The target is a Uma2 family endonuclease from Chloroflexota.

Target sequence: MTTAKKLMTAEELLMLPDDGKRHELVKGELIEMPPPGLMHGLVVDAFGWLLGSFIRLNDLPFISTSEAGIFIEREPDTVLAADFALISRERIPEPLPDRGYVFGLVPSLVVEVLSPDYPASVANAKTQMWLDAGVRLVLTAHIADKTIVAHRDDGTVQRFGVNDTVTGAPVLPGFTCAVADIFAY

Starting minibinder sequence: MLSKRETIDARSLAKMVIAKHERDTGEKVSEKNKDDFVKLFIKEADKKGGVEAMFDTEAMLQMLVDFLKSR

Modelled complex:
């Protein structure tokens, strides 16, 4: 006798009552997380300002978003929320829907900020899901040791310590930021 | 007065403006002039009440050009 596992759809995820938690869907399985702490939010904000300023200054064809659910896989459904993301403007639907998740709206660049107690295996799996979906650069920011890791679609993984400068290749050639500036406040 | 975060952001934006100028014109800005422009930019952001008030691409690029002409 086999019990079928009940899997959640992106539509069902959208309709969940607001309980103050963050929700993602991985191959139909609901993932719930508490709201992040203050340091997490400050690091996300620092990245958002630097990356947002760069695309604005250089009139680059991206939009930026944070915490939006990104619908990357169907049947079973996967909806991930990036702490920060850059999405190519040409991929943005017209008109922009007021609600719901747009299937296949894959970012070019994702930032994931990791609190000290966040399991490495979970972070690595999420990073791989982004890369498998077509994201070209995933930056993970590690609060515990104040490092940033660039995971690129060509398979390279590059670690930046507190005295280093992060680059935005291949998505943002010419973008740089000091690691220390990301974690300063 | 700018907060610590706003000062870091202003410095970062000033450096982005310098890099864009170098890229657009081919002109190399000396390290001394980069440092001095960053200080000027931070002072101006403080006067305007924050780094977001500085954000007008043409104005920021012109500010750098005017600064370099004065050197």
């Amino acid at each position: 006798m086999t019990t079928a596992k009940k899997l959640m759809t992106a539509e069902e995820l959208l309709m969940l009552p607001d309980d103050g938690k963050r929700h993602e869907l991985v191959k139909g399985e609901l993932i719930e997380m508490p709201p992040p702490g203050l340091m997490h939010g400050l690091v996300v904000d620092a990245f958002g300002w630097l990356l947002g300023s760069f695309i604005r200054l250089n009139d680059l064809p991206f939009i930026s978003t944070s915490e939006a659910g990104i619908f990357i896989e169907r049947e079973p459904d996967t909806v991930l929320a990036a702490d920060f993301a850059l999405i190519s403007r040409e991929r943005i639907p017209e008109p922009l829907p007021d609600r719901g998740y747009v299937f296949g709206l894959v970012p070019s660049l994702v930032v994931e900020v990791l609190s000290p107690d966040y399991p490495a295996s979970v972070a690595n799996a999420k990073t791989q899901m982004w890369l498998d979906a077509g994201v070209r650069l995933v930056l993970t920011a590690h609060i515990a040791d104040k490092t940033i890791v660039a995971h690129r679609d060509d398979g390279t993984v590059q670690r930046f310590g507190v005295n280093d400068t992060v680059t935005g290749a291949p998505v943002l050639p010419g973008f740089t930021c000091a690691v220390a500036d990301i974690f300063a406040y | 007065m700018l907060s610590k975060r706003e000062t870091i952001d202003a410095r970062s934006l000033a450096k982005m403006v310098i890099a864009k100028h170098e890229r657009d014109t081919g002109e190399k800005v000396s390290e001394k002039n980069k440092d001095d422009f960053v200080k000027l930019f931070i002072k101006e952001a403080d006067k305007k009440g924050g780094v977001e008030a500085m954000f007008d691409t043409e104005a920021m690029l012109q500010m750098l050009v005017d600064f370099l002409k004065s050197r």

All structures and effects on binding described here are computed predictions, not measurements.

In mutant L13Q, predicted binding to the target is greatly diminished. Leu13, in the binder's first helix, only grazes target Trp49, whereas glutamine rests against it. The contacts alone do not explain the loss, although placing a polar amide in a hydrophobic environment may be costly. The starting design remains the current lead.

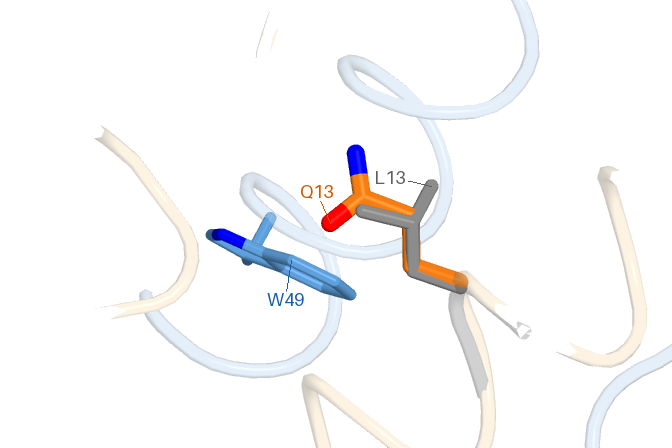
L13Q beside target Trp49, with the old side chain in gray, the new one in orange and target residues in blue. Dashes in these pictures mark polar contacts in a single prediction; only those that persist from model to model count as bonds in the text.

One would expect the R11Q/R23L/E52K mutant to bind more weakly than the current lead. Each substitution removes a polar interaction: binder Arg11 loses its salt bridge to target Asp181, Arg23 its hydrogen bond to target Asn58, and loop residue Glu52 its salt bridge to target Arg56. New hydrogen bonds from binder Asp9 and Ser12 to target Trp49 apparently do not compensate, but the cost cannot be assigned to any one substitution.

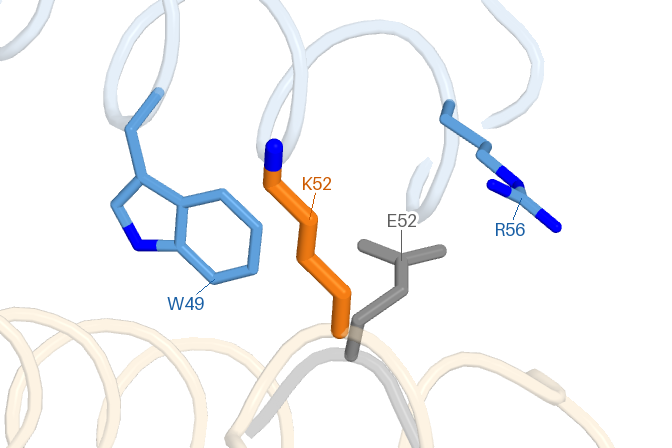
E52K with target Trp49 and Arg56.

For R5E/E52Y/T57V, the computed effect on binding is strongly unfavorable. Binder Arg5 donates hydrogen bonds to the backbone of target Asp181 and Ala184, which glutamate cannot do, and the new side chain lies against target Tyr185. Binder Tyr52 meets target Trp49 in place of the salt bridge to Arg56, while Val57 keeps threonine's contact with target Leu57. The lost polar interactions are a plausible cause.

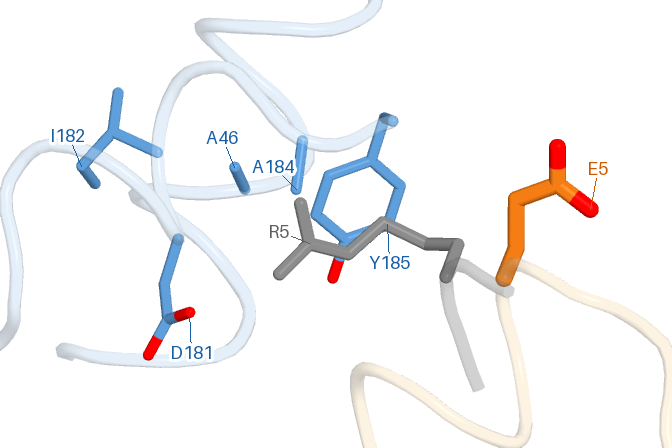
R5E with target Asp181, Ala184 and Tyr185.

The binder bearing R5A/M16L/V51L is predicted to engage the target about as tightly as the current lead does. Ala5 gives up arginine's hydrogen bonds, and loop residue Leu51 stays on target Trp49. Binder Leu16 retains methionine's contacts with target Leu50, Ser53 and Phe54 and also reaches Leu57 and Phe175. Gains may offset losses here, and the substitutions are not retained.

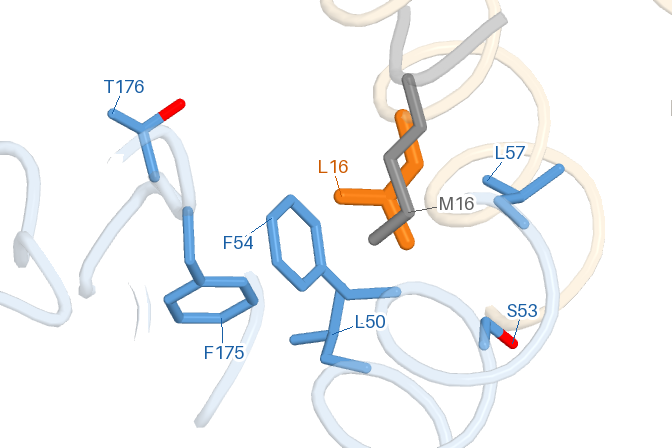
M16L with target Leu50, Ser53, Phe54, Leu57 and Phe175.

The substitution F55I is modelled as strongly destabilizing for binding. From the binder's loop, Phe55 lies across Ser53, Arg56 and Leu57 of a target helix. The shorter, branched isoleucine leaves this surface and only brushes target Trp49. Binder Glu52 also trades its salt bridge with target Arg56 for a hydrogen bond to Trp49, suggesting that the phenyl ring both covers the helix and helps position the loop.

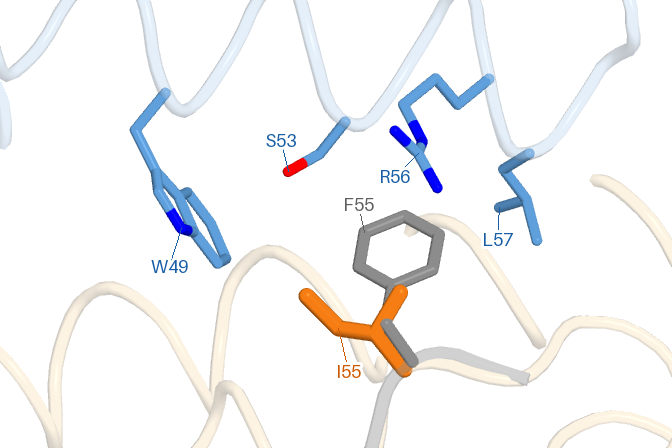
F55I with target Trp49, Ser53, Arg56 and Leu57.

In mutant K4L/R5K/V51A, predicted binding is essentially preserved. Binder position 4 loses contact with target Tyr185, while Ala51 still reaches target Trp49. Binder Lys5 exchanges arginine's backbone hydrogen bonds for a salt bridge to target Asp45 and contact with Tyr185, and binder Lys15 pairs with target Asp181. One polar network seems to stand in for another, and the current lead is unchanged.

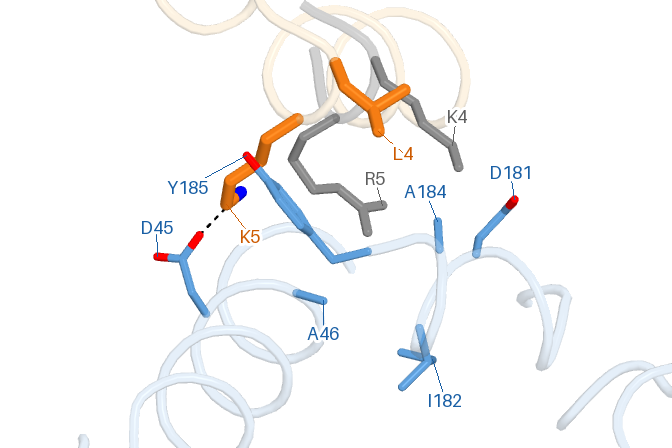
R5K and K4L with target Asp45, Asp181, Ala184 and Tyr185.

Compared with the current lead, the R5L/D9W/V51I mutant would be expected to bind more weakly. Binder Trp9 touches target Ala46 as well as Trp49, and Ile51 keeps valine's contact with that tryptophan. Binder Leu5, however, rests on target Tyr185 without arginine's hydrogen bonds. The added hydrophobic surface may not repay that loss, though the three effects cannot be separated.

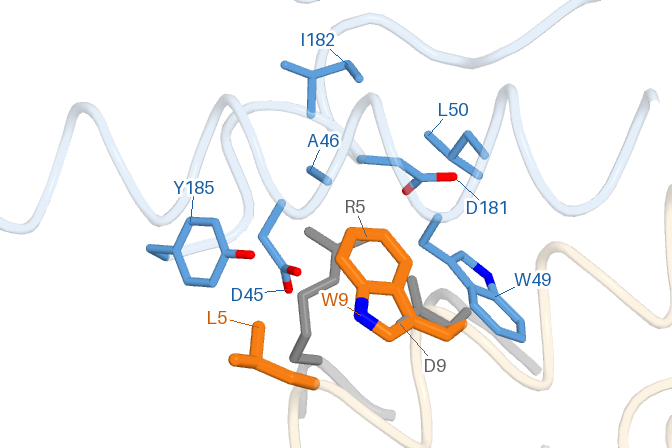
R5L and D9W with target Ala46, Trp49, Asp181 and Tyr185.

The predicted effect of D9M/S12Y/M16A on binding is highly unfavorable. Binder Met9 adds contact with target Ala46, and Tyr12 reaches target Leu50 and Cys177 while hydrogen bonding to Asp181 and the Ala178 backbone. Against this, binder Ala16 is too short to cover target Leu50, Ser53 and Phe54. Binder Arg5 also shifts, Val17 leaves target Leu57, and Glu52 loses its salt bridge. Adding bulk at one turn of the helix while removing it at the next may alter how the binder sits.

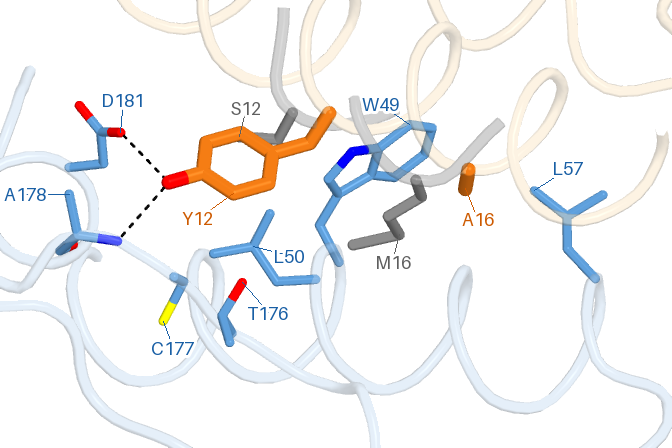
S12Y and M16A with target Leu50, Leu57, Cys177, Ala178 and Asp181.

The binder bearing K4Q/D9L/V17Q is predicted to engage the target far less tightly than the current lead does. The original residues, all in the first helix, contact target Tyr185, Trp49 and Leu57, respectively. The mutant cannot be placed reliably on the target, so there are no new contacts from which to explain the result.

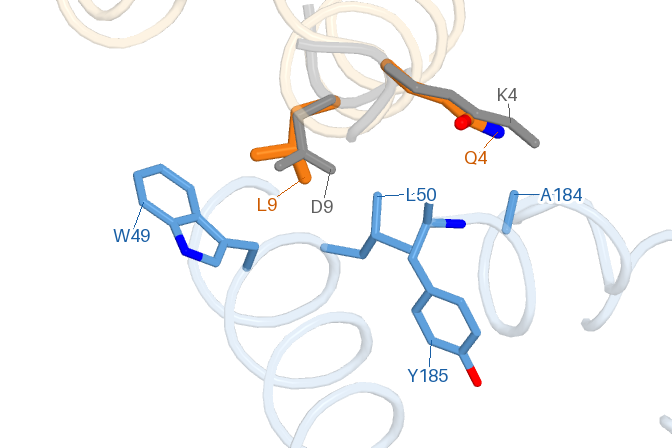
D9L and K4Q with target Trp49, Leu50, Ala184 and Tyr185.

The substitution S12N is modelled as stabilizing for binding. Ser12, in the binder's first helix, only skims target Trp49, Leu50 and Asp181. Asparagine extends far enough to sit against Leu50 and hydrogen bond to Asp181, and binder Glu52 gains a hydrogen bond to target Trp49. A small amide appears well suited to this boundary between nonpolar and charged surface. This mutant becomes the current lead.

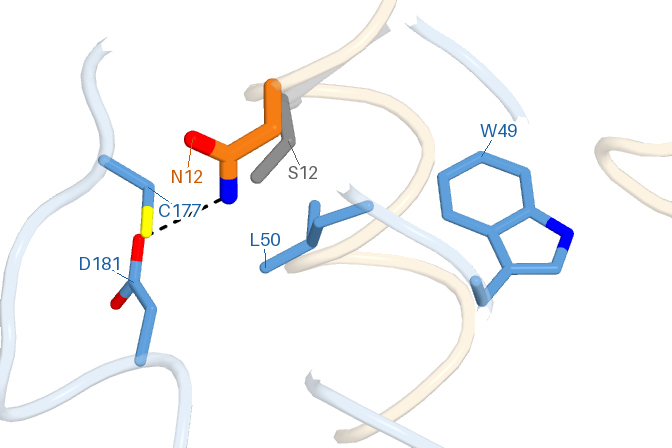
S12N with target Trp49, Leu50, Cys177 and Asp181.

In mutant D9N/R23K/T57N, predicted binding is enhanced. Binder Asn9 stays on target Trp49 without aspartate's charge, while Lys23 gives up the hydrogen bond to target Asn58. In the binder's third helix, Asn57 keeps contact with target Leu57 and adds hydrogen bonds to the backbone of Arg56 and Leu57. This comparison alone cannot tell which substitution helps. All three join S12N in the current lead.

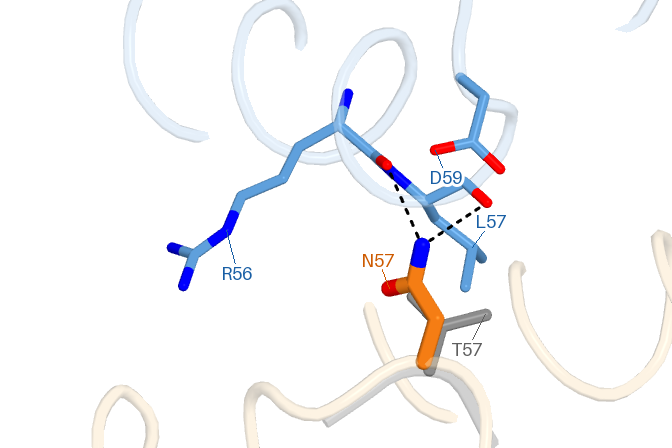
T57N with target Arg56, Leu57 and Asp59.

One would expect the L13H mutant to bind much more weakly than the current lead. Like leucine in this background, histidine lies against target Trp49, and it adds a hydrogen bond to Ser53. Yet binder Glu52 loses its salt bridge, Phe55 leaves target Ser53, and Asn57 loses its hydrogen bond to target Leu57. Together with L13Q, this suggests that the site tolerates polar side chains poorly, even one that finds a partner.

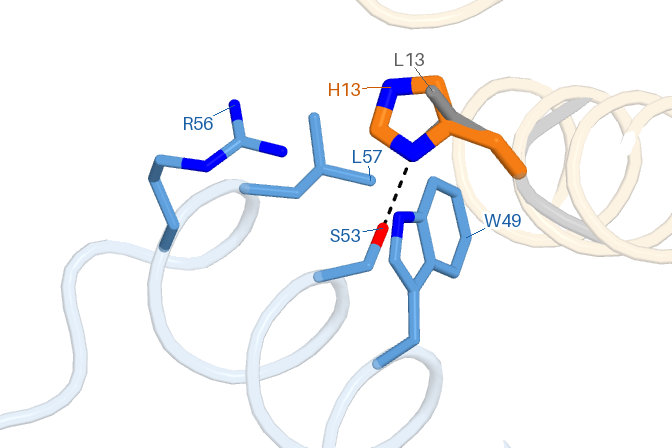
L13H with target Trp49, Ser53, Arg56 and Leu57.

For the reversion N57T, the computed effect on binding is negligible. Threonine keeps contact with target Leu57 but loses the backbone hydrogen bonds, while binder Phe55 regains target Leu57 and binder Lys4 bonds to the backbone of target Tyr185. Asparagine's hydrogen bonds thus appear dispensable, and the earlier gain more likely involves D9N, R23K or both. The current lead keeps Asn57.

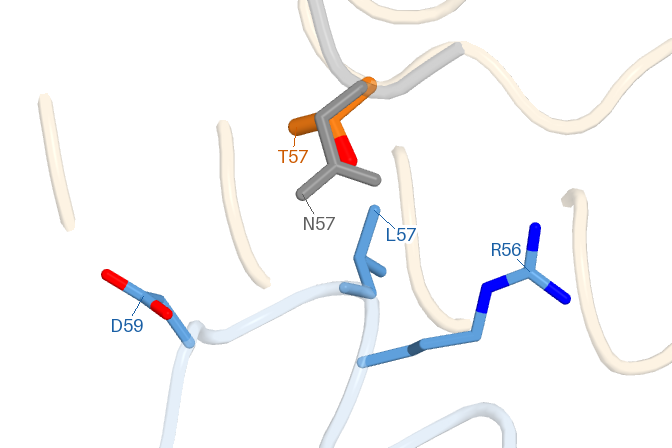
N57T with target Arg56, Leu57 and Asp59.

The binder bearing M16L alone is predicted to engage the target less tightly than the current lead does. Leucine retains target Ser53 and Phe54 but loses Leu50, suggesting that the longer, flexible methionine spans this patch better. In the neutral R5A/M16L/V51L mutant, leucine reached more of the target, so its fit seems to depend on the surrounding sequence. Met16 stays.

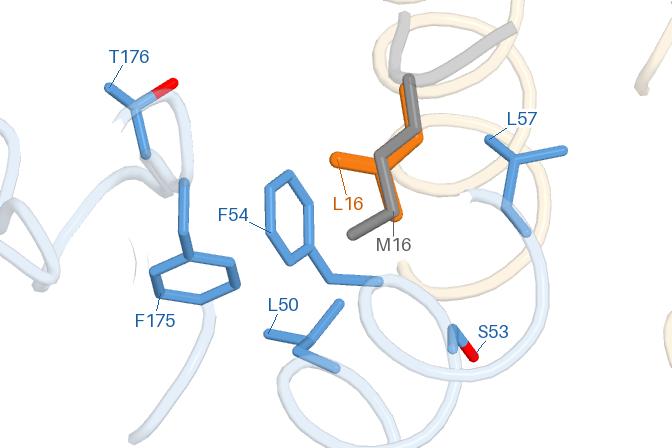
M16L with target Leu50, Ser53 and Phe54.

The substitution N12L is modelled as destabilizing for binding. Leucine touches both target Leu50 and Asp181 but cannot hydrogen bond to the carboxylate. Because leucine and asparagine are similar in size, the comparison suggests that polarity, beyond simply filling space, gives binder Asn12 its value.

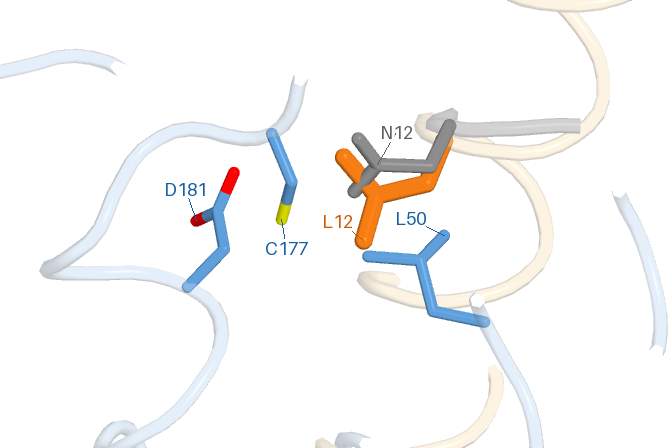
N12L with target Leu50, Cys177 and Asp181.

In mutant R5Y/V51L/F55D, predicted binding is sharply diminished. Binder Tyr5 rests on target Ala184 and Tyr185 without arginine's hydrogen bonds, and Leu51 stays on target Trp49. Binder Asp55 makes no lasting contact where phenylalanine covered target Ser53 and Arg56, and the salt bridge from binder Glu52 again disappears. The F55I result makes loss of the ring a likely contributor, though it is not isolated here.

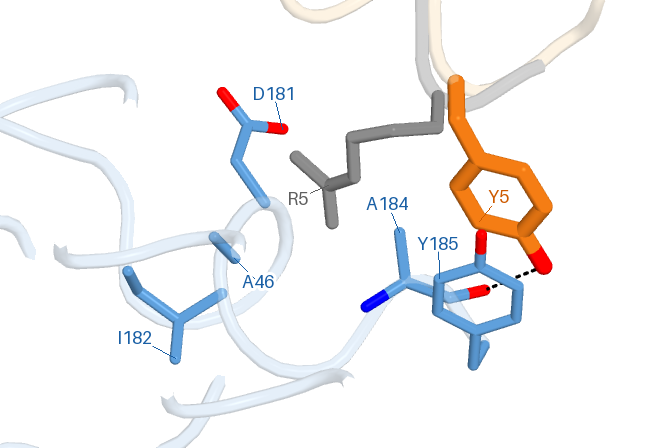
R5Y with target Ala46, Asp181, Ala184 and Tyr185.

Relative to the current lead, the F55Y mutant would be expected to bind more weakly. Tyrosine preserves the ring's contacts with target Ser53 and Arg56 and adds a hydrogen bond to the Ser53 backbone. However, binder Glu52 no longer pairs with target Arg56. Accommodating the hydroxyl may cost more than its hydrogen bond returns.

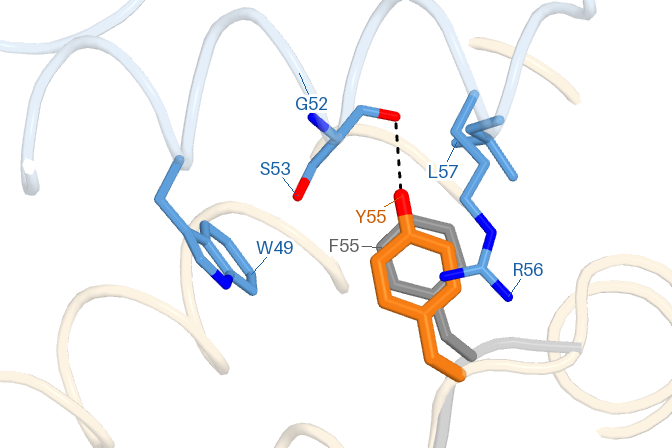
F55Y with target Ser53, Arg56 and Leu57.

The predicted effect of D24E on binding is essentially nil. Neither aspartate nor glutamate at this position in the binder's first helix makes a persistent contact with the target, which is consistent with the extra methylene mattering little. The substitution is not retained.

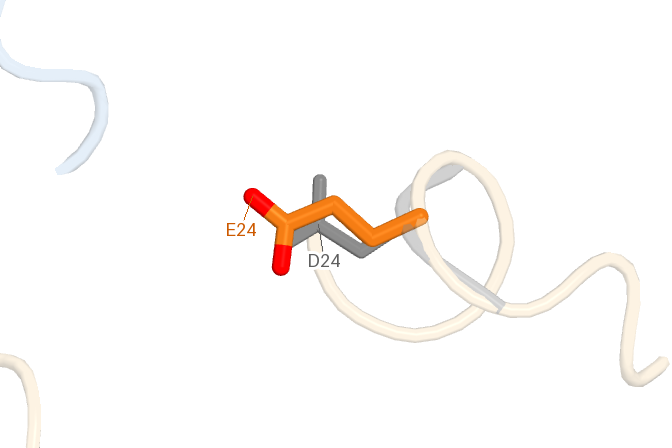
D24E, with no target residue near enough to be shown.

The best design overall therefore carries D9N, S12N, R23K and T57N. It is predicted to bind far better than the starting design, and its interface is modelled with confidence.

Final sequence: MLSKRETINARNLAKMVIAKHEKDTGEKVSEKNKDDFVKLFIKEADKKGGVEAMFDNEAMLQMLVDFLKSR

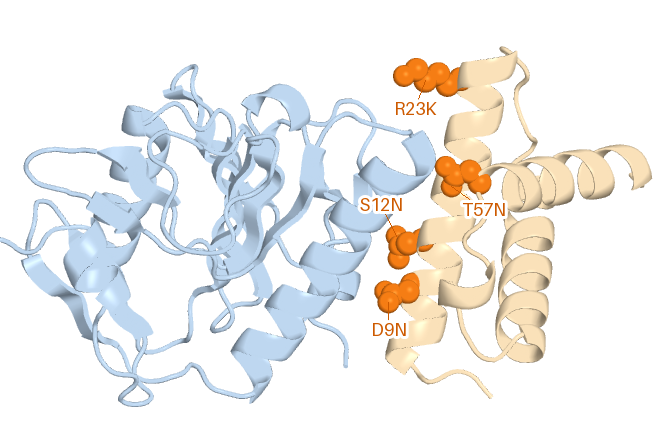
The final complex, with the target in pale blue, the binder in pale orange and the side chains that differ from the start as orange spheres.

The predictions favor a binder that covers the target helix from Trp49 to Leu57 with well-fitted nonpolar side chains. The best-supported choices are binder Leu13 against target Trp49, Met16 across target Leu50, Ser53 and Phe54, and Phe55 over target Ser53 and Arg56. Binder Asn9 and Val51 also flank target Trp49, while binder Val17 and Lys20 meet target Leu57.

Around this core, the predictions favor specific polar partners. Target Asp181 is best served by a small hydrogen bond donor, asparagine, at binder position 12, alongside the salt bridge from Arg11. Binder Glu52 pairs with target Arg56, and every mutant that loses this pair fares worse, although always with other changes. Binder Arg5 bonds to the target's C-terminal backbone, but lysine and alanine are tolerated in combination with other substitutions. Binder position 51 appears to accept several aliphatic residues, and position 57 either asparagine or threonine.

The changes to avoid in the binder are polar residues at position 13, shorter side chains at 16, a purely nonpolar replacement for Asn12, and replacement of Phe55, even by tyrosine. An added hydrogen bond is no assurance of better predicted binding when it displaces the packing and charge pairing already in place.